# Shaping a nanobody against a CoA-binding domain-containing protein

Target, from the CoA-binding domain-containing protein of Negativicoccus succinicivorans: MTVQEALQKKVWAVVGATPKPEKFGYKVYTVLKKNDYEVYPVHPNATEIDGSPVYHSVLDLPVVPDVVDLVVGEEPGLKAVAECAEKGVKTMWFQPGADTPRVLEAAKNAGINVIQDCVLVRL

Starting nanobody: QLQLVESGGGLVQAGGSLRLSCTASGSFSSMGWFRQGPGKEREFVAYIQSDGSSTYYADSVKGRFTISRDNAKNTLYLQMNSLKSEDTAVYYCAAFGIDDDDMTIVWGKGTRVTVSS

Structure prediction before any mutation:
Amino acid sequence: MTVQEALQKKVWAVVGATPKPEKFGYKVYTVLKKNDYEVYPVHPNATEIDGSPVYHSVLDLPVVPDVVDLVVGEEPGLKAVAECAEKGVKTMWFQPGADTPRVLEAAKNAGINVIQDCVLVRL
Amino acid sequence: QLQLVESGGGLVQAGGSLRLSCTASGSFSSMGWFRQGPGKEREFVAYIQSDGSSTYYADSVKGRFTISRDNAKNTLYLQMNSLKSEDTAVYYCAAFGIDDDDMTIVWGKGTRVTVSS
């Protein structure tokens, strides 16, 4: 799946979406919402972002997202890859800093399409 | 606390070249350059992974700008060739890191580039 094909998909999740406006995960989450994507925020501890409820795992989502955007460090990233594989996610989008070799290899080994790009650039 | 300091900005004629530097107070993973032109929002320019294996460029600078890094010196570079008036902006160094389990962007103070016709 190409960057352009992924951007045409409607249903996204952001793993690492955070209520802290200065953080990369907030910026990623909000740019997707501003561009009319259906976006589910995922964060292990936050409960709410700008009035929207936060899920604590991809496994808790009410749907299977078309694309999961990853904006976390390596260890939470490895966990998110495993959860995406279990949930049946087909495509993961790795933001700058989230795209370490270990995480990318784990996603490839799980049969997940890997995109290395930044939605702040594309939107 | 990680600190980023840009240098190398200045006044240059259209068609000219300029090289920006960003020195970091410590080592970090992925880095990039952003810019903010007069009356515009801050926009992405270029990004490089920690080991230099992958680079990404905004379409407006592809083929003219080159990002690179020297990890021994904790320094990020932006070589800007064939400069145009629309490249006039404050250029910011950025580093992508983890703070308190959240991904963050650390910004430099910026360096001004003015391209005159």
């Amino acid at each position: 799946m190409t960057v352009q094909e992924a951007l045409q998909k409607k249903v996204w999740a952001v793993v690492g979406a955070t209520p802290k406006p200065e953080k990369f995960g907030y910026k990623v989450y909000t740019v997707l919402k501003k561009n009319d994507y259906e976006v589910y925020p995922v964060h292990p501890n936050a409960t709410e972002i700008d009035g929207s409820p936060v899920y604590h795992s991809v496994l808790d989502l009410p749907v299977v997202p078309d694309v999961v955007d990853l904006v976390v460090g390596e260890e939470p990233g490895l966990k998110a890859v495993a959860e995406c594989a279990e949930k049946g996610v087909k495509t993961m989008w790795f933001q700058p800093g989230a795209d370490t070799p270990r995480v990318l290899e784990a996603a490839k080994n799980a049969g997940i399409n890997v995109i290395q790009d930044c939605v702040l650039v594309r939107l | 606390q990680l600190q980023l300091v840009e240098s190398g900005g200045g006044l240059v004629q259209a068609g000219g070249s300029l090289r920006l530097s960003c020195t970091a107070s410590g080592s970090f993973s992925s880095m990039g350059w952003f810019r903010q032109g007069p009356g515009k929002e801050r926009e992405f320019v270029a990004y490089i992974q920690s080991d230099g294996s992958s680079t990404y460029y905004a379409d407006s600078v592809k083929g003219r700008f080159t990002i690179s890094r020297d990890n021994a010196k904790n320094t990020l570079y932006l070589q800007m060739n064939s400069l145009k008036s629309e490249d006039t902006a404050v250029y910011y160094c950025a580093a992508f890191g983890i703070d308190d389990d959240d991904m963050t962007i650390v910004w430099g103070k910026g360096t001004r580039v003015t391209v005159s016709s």

The target's site has a largely nonpolar centre, formed by Phe24, Val71, Val72 and the Pro96–Ala98 loop. Around it lie Lys23, His43, Asp99 and the stretch from Gln116 to Arg122. Numbering runs sequentially along each chain, without an antibody scheme.

All structures here are computer models, and every effect on binding is predicted from them rather than measured. Each design is compared with the baseline, the best sequence so far.

## Design 1: Tyr56Gln and Ile105Pro

Problem: What happens when glutamine replaces a ring and proline replaces a branched side chain?

Solution: Tyr56Gln with Ile105Pro lowers predicted affinity. In the baseline, Tyr56 lies against target Gln116 and hydrogen-bonds to its backbone, while Ile105 meets target Phe24. The variant cannot be placed reliably, so losing either contact is only a possible cause.

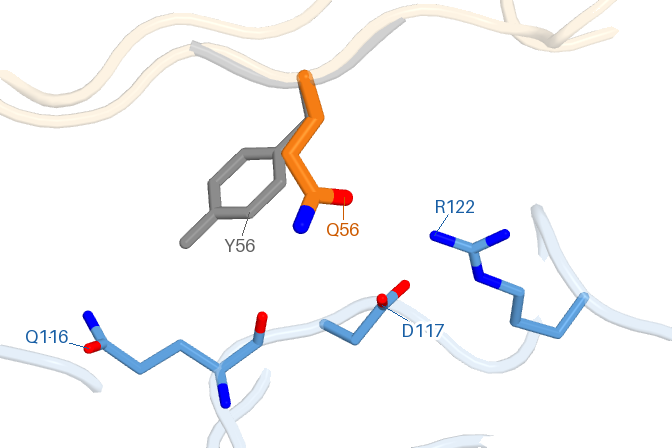
Tyr56Gln overlaid on the baseline pose, with the old side chain gray, the new one orange and target Gln116, Asp117 and Arg122 blue. Only one of the repeated predictions is pictured each time, with dashes for its possible hydrogen bonds; the description keeps to bonds found in a majority of the models.

## Design 2: Ser30Asp and Phe96Leu

Problem: How does an added acid combine with a smaller hydrophobic residue?

Solution: With Ser30Asp and Phe96Leu, the nanobody is predicted to bind worse. Ser30 grazes target Gly97 and Asp99, and Phe96 rests against the rings of target Phe24 and Pro96. The new arrangement is uncertain, and the two effects cannot be separated.

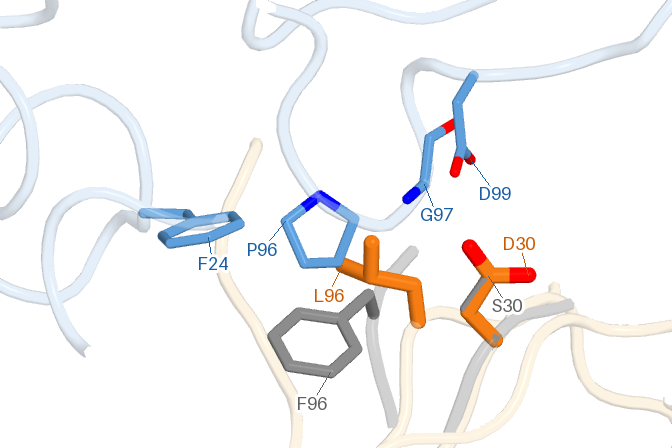
Ser30Asp and Phe96Leu overlaid on the baseline pose, near target Phe24, Pro96 and Asp99.

## Design 3: Ser54Val

Problem: Does it matter if a serine with no steady target contact becomes valine?

Solution: Ser54Val gives much higher predicted affinity and becomes the baseline. Val54 only brushes target Gln116, but the nanobody shifts. Tyr56 now reaches target Asp117 and Cys118, and Phe96 reaches target Gly97, although Met103 loses its backbone hydrogen bond to target Phe24. The benefit may come mostly from this repositioning.

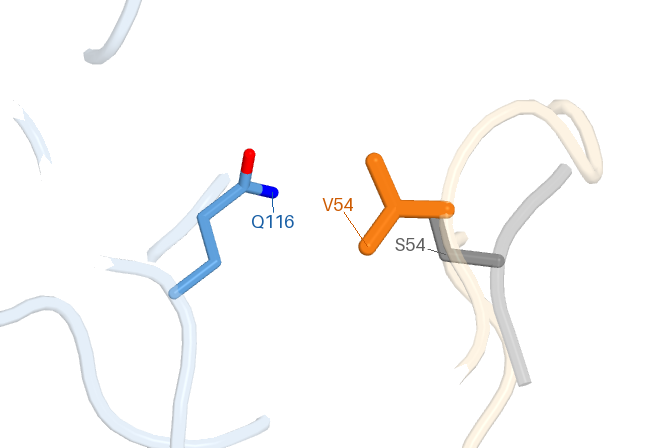
Ser54Val beside target Gln116.

## Design 4: Ser30Asp

Problem: What does aspartate at position 30 do alone?

Solution: Ser30Asp makes the modelled interface deteriorate sharply. No dependable pose emerges, but the original serine sits beside target Gly97 and Asp99, so repulsion between two acids is a reasonable inference.

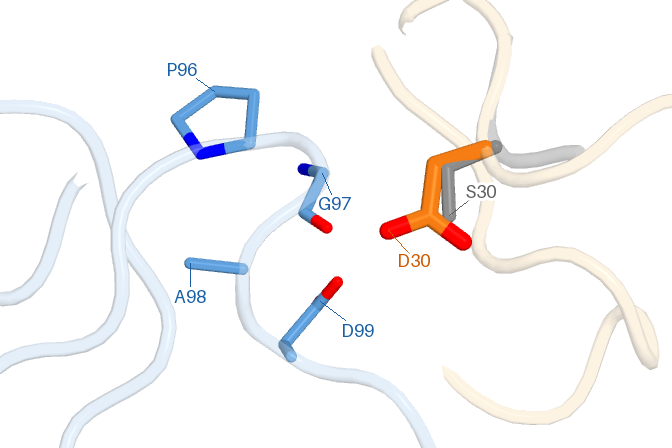
Ser30Asp overlaid on the baseline pose, beside target Pro96 through Asp99.

## Design 5: Phe96His and Thr104Ile

Problem: Suppose one position becomes more polar and another less so. What follows?

Solution: Predicted affinity is far lower with Phe96His and Thr104Ile, and the pose is unresolved. Histidine may be a poor match for target Phe24, Pro96 and Gly97, which phenylalanine covers. Isoleucine, lacking a hydroxyl, may also forfeit Thr104's hydrogen bond to target Lys23.

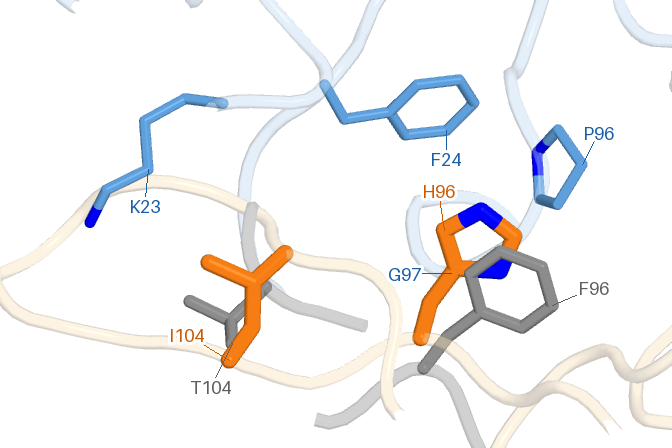
Phe96His and Thr104Ile with target Lys23, Phe24, Pro96 and Gly97.

## Design 6: Phe96Leu and Met103Ile

Problem: How do two branched side chains fare at the nonpolar centre?

Solution: Phe96Leu with Met103Ile is predicted to bind worse. Leu96 keeps target Pro96 but loses Phe24 and Gly97. Ile103 retains methionine's contacts with target Phe24, Val71, Val72, Gly97 and Ala98, and restores the backbone bond to Phe24. Neighbouring binder residues gain bonds to target Lys23 and lose others to Gly73 and Thr18. Reduced packing at position 96 may contribute, though neither change is isolated.

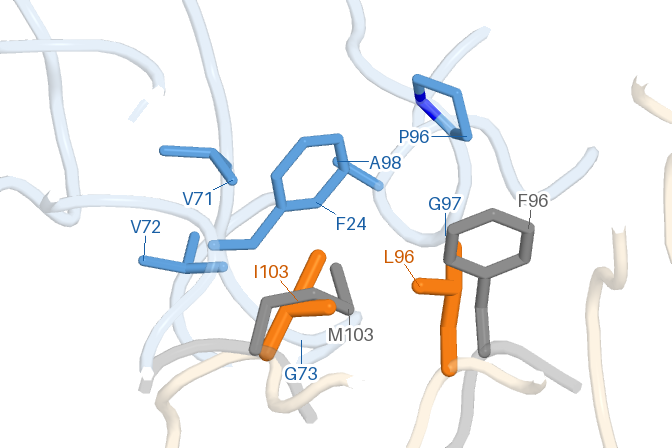
Phe96Leu and Met103Ile among target Phe24, Val71, Val72 and Pro96.

## Design 7: Asp102His

Problem: Can histidine stand in for aspartate?

Solution: Asp102His greatly lowers predicted affinity. Asp102 forms a salt bridge with target Lys20, hydrogen-bonds to Thr18 and His43, and lies against Lys23. Histidine's placement is uncertain, but a mostly neutral ring probably suits this positive patch less well than an acid.

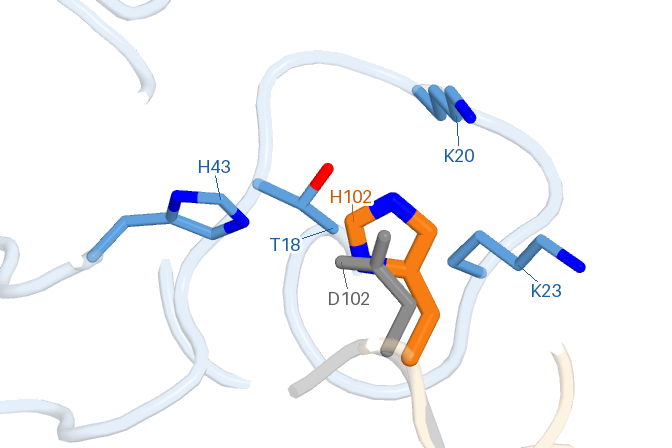
Asp102His with target Thr18, Lys20, Lys23 and His43.

## Design 8: Tyr47His and Met103Phe

Problem: What comes of shrinking one ring and introducing another?

Solution: The modelled interface deteriorates severely with Tyr47His and Met103Phe, leaving no trustworthy pose. Tyr47 normally covers target Pro96 and hydrogen-bonds to target Asp99 and the Gly97 backbone. Histidine may fall short of these partners, while rigid phenylalanine may crowd methionine's space by target Phe24 and Val71.

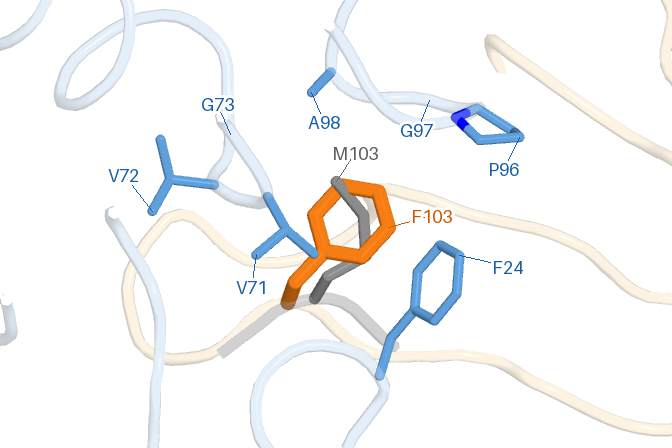
Met103Phe among target Phe24, Val71, Val72 and Ala98.

## Design 9: Tyr47Met and Tyr56Asn

Problem: What if two tyrosines give up their rings?

Solution: Tyr47Met with Tyr56Asn is predicted to bind much worse. Met47 still touches target Pro96 but makes neither of tyrosine's hydrogen bonds. Tyr56's packing against target Pro96, Asp117 and Cys118 gives way to glancing contacts with Gln116, Asp117 and Arg122. Gains elsewhere, including a bond from Ser30 to target Gly97, apparently cannot compensate.

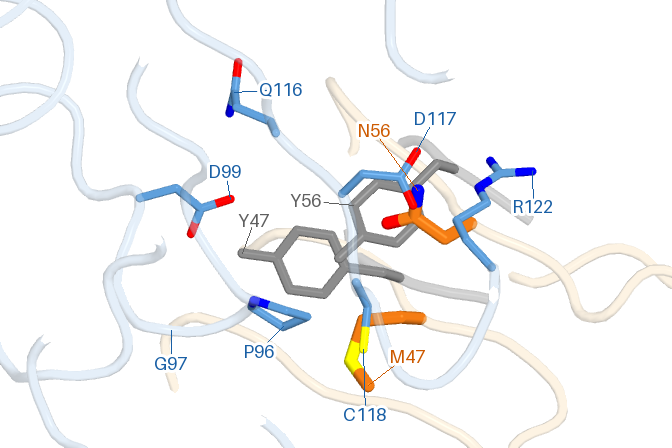
Tyr47Met and Tyr56Asn with target Pro96, Asp99, Asp117 and Cys118.

## Design 10: Tyr47Arg

Problem: How does a positive charge compare with tyrosine at position 47?

Solution: Predicted affinity is lower with Tyr47Arg. Arginine keeps the contact with target Pro96 and replaces tyrosine's hydrogen bonds with a salt bridge to target Asp99. However, the pose moves, and Tyr56 leaves target Asp117 and Cys118. The charge pair seems not to repay what is lost.

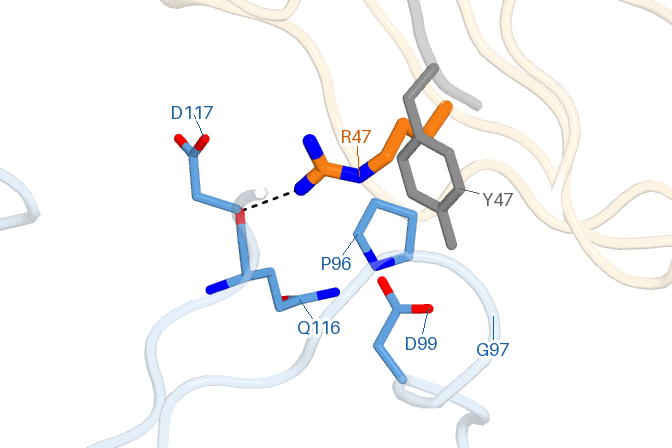
Tyr47Arg near target Pro96, Gly97 and Asp99.

## Design 11: Gly97Val and Met103Ile

Problem: What does isoleucine at position 103 do when binder Gly97 also becomes valine?

Solution: Gly97Val and Met103Ile greatly improve the modelled interface, and both join the baseline. Ile103 again keeps methionine's contacts and adds the backbone bond to target Phe24. Phe44 gains target Pro96 and Cys118, and Tyr56 bonds to the Cys118 backbone, while Tyr47 and Phe96 lose contacts with target Gly97. Val97 has no steady target partner but may stiffen the binder's loop. Credit belongs to the pair.

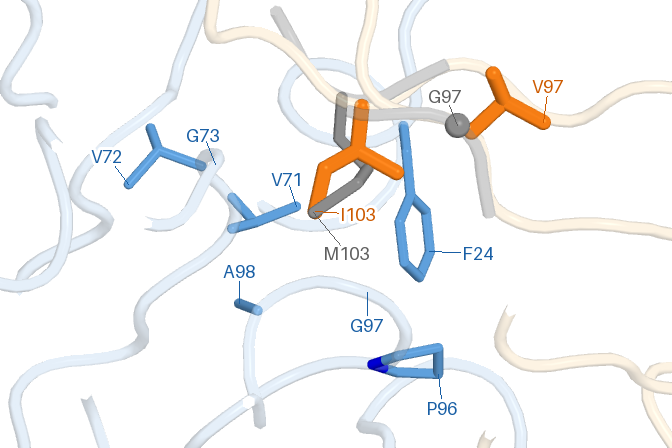
Gly97Val and Met103Ile with target Phe24, Val71, Val72 and Ala98.

## Design 12: Tyr56Lys

Problem: Does lysine suit position 56?

Solution: Tyr56Lys is predicted to bind far worse. Tyrosine spreads across target Gln116, Asp117, Cys118 and Val121. Lysine instead makes a salt bridge to Asp117 and a hydrogen bond to the Gln116 backbone, while binder Lys62 comes near the like charge of target Arg122. Broad packing appears more valuable here than charge pairing.

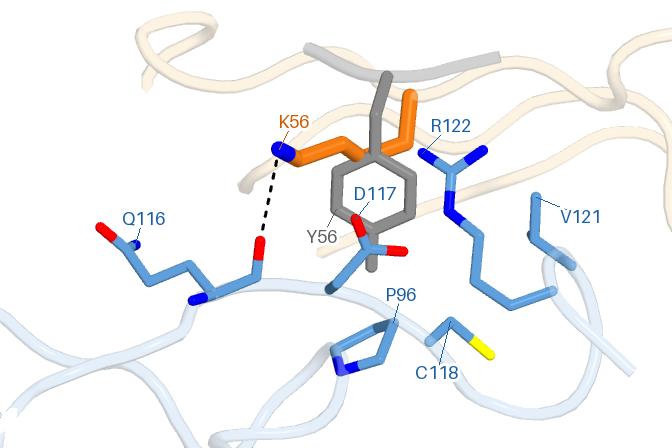
Tyr56Lys beside target Gln116, Asp117, Cys118 and Val121.

## Design 13: Asp101Glu and Ile103Pro

Problem: How does the binder's loop respond to a longer acid and a proline?

Solution: Asp101Glu with Ile103Pro gives much lower predicted affinity and no settled pose. Both original residues make backbone hydrogen bonds, Asp101 with target Gly73 and Ile103 with target Phe24. Proline lacks an amide hydrogen and restricts the backbone, making it a plausible cause, though glutamate may contribute.

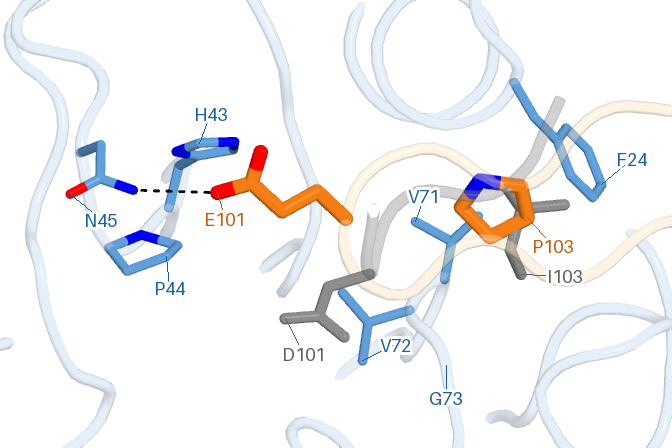
Asp101Glu and Ile103Pro with target Phe24, His43, Val71 and Gly73.

## Design 14: Ile98Val and Asp101Gly

Problem: What is the effect of trimming two side chains in that loop?

Solution: With Ile98Val and Asp101Gly, the nanobody is predicted to bind better, and both changes are kept. Val98 touches target Gly73 as isoleucine does. Gly101 preserves the backbone bond to Gly73 but gives up aspartate's contact with target Pro76. These contacts do not explain the gain.

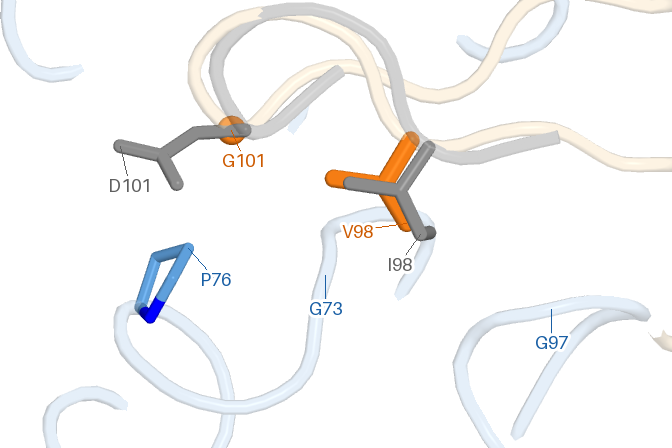
Ile98Val and Asp101Gly near target Gly73 and Pro76.

## Design 15: Tyr56Leu

Problem: Can leucine take tyrosine's role at position 56?

Solution: The modelled interface deteriorates greatly with Tyr56Leu. Leucine rests only against target Asp117, losing the wider packing and the bond to Cys118. Phe44 also leaves target Pro96 and Cys118, and Tyr57 loses its bond to target Arg122. As with lysine, the result suggests that tyrosine's flat ring and hydroxyl suit this surface.

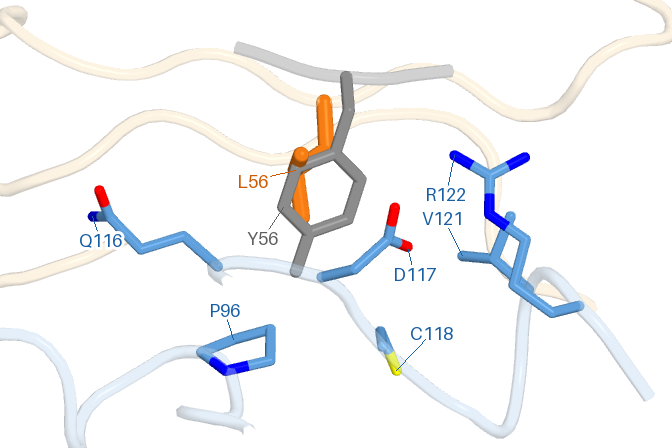
Tyr56Leu beside target Asp117, Cys118, Val121 and Arg122.

## Design 16: Phe96Leu and Thr104Ser

Problem: What happens when two residues shrink but keep their general character?

Solution: Predicted affinity is far lower with Phe96Leu and Thr104Ser, so the baseline stands. Local contacts offer little explanation: Leu96 retains target Phe24 and Pro96 and adds Gly97, while Ser104 still bonds to target Lys23. The cost may lie farther away, where Phe44 loses target Pro96 and Cys118, and Tyr56 loses its bond to Cys118.

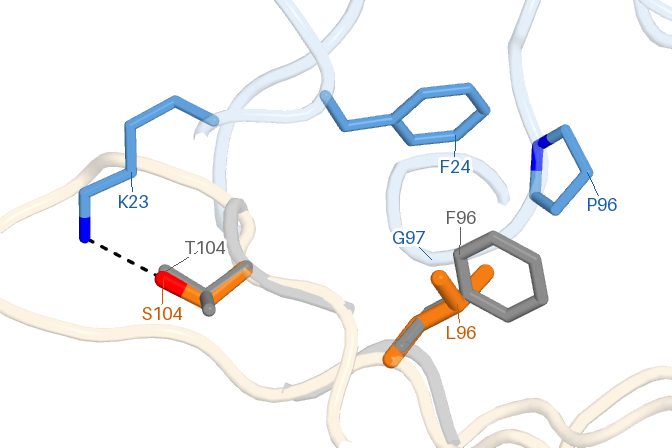
Phe96Leu and Thr104Ser with target Lys23, Phe24, Pro96 and Gly97.

## What the predictions favor

Design 14 is the overall best. It carries Ser54Val, Gly97Val, Ile98Val, Asp101Gly and Met103Ile, and its predicted affinity is much higher than the starting nanobody's.

Final nanobody: QLQLVESGGGLVQAGGSLRLSCTASGSFSSMGWFRQGPGKEREFVAYIQSDGSVTYYADSVKGRFTISRDNAKNTLYLQMNSLKSEDTAVYYCAAFVVDDGDITIVWGKGTRVTVSS

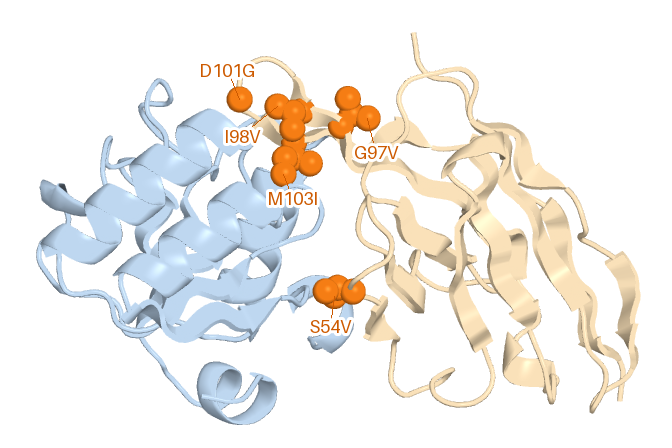
The final complex, with the target pale blue, the binder pale orange and side chains that differ from the start as orange spheres.

At the centre of this confidently modelled interface, the predictions favor nonpolar binder residues: Phe96 against target Phe24 and Pro96, and Ile103, introduced with Val97, against target Phe24, Val71 and Val72. They favor tyrosines where packing and hydrogen bonding go together, with Tyr47 at target Pro96 and Asp99, and Tyr56 along target Gln116 to Cys118. They also favor valine at binder position 54, an acid at 102 near target Lys23 and His43, and the compact Val98 and Gly101 pair in a loop whose backbone bonds to target Gly73 and Phe24.

In the binder, the predictions argue against aspartate at 30, histidine at 102, leucine at 56 and trading either tyrosine for a salt bridge. Replacing Phe96, or putting proline or phenylalanine at 103, also looks unfavorable, although that evidence comes only from paired changes.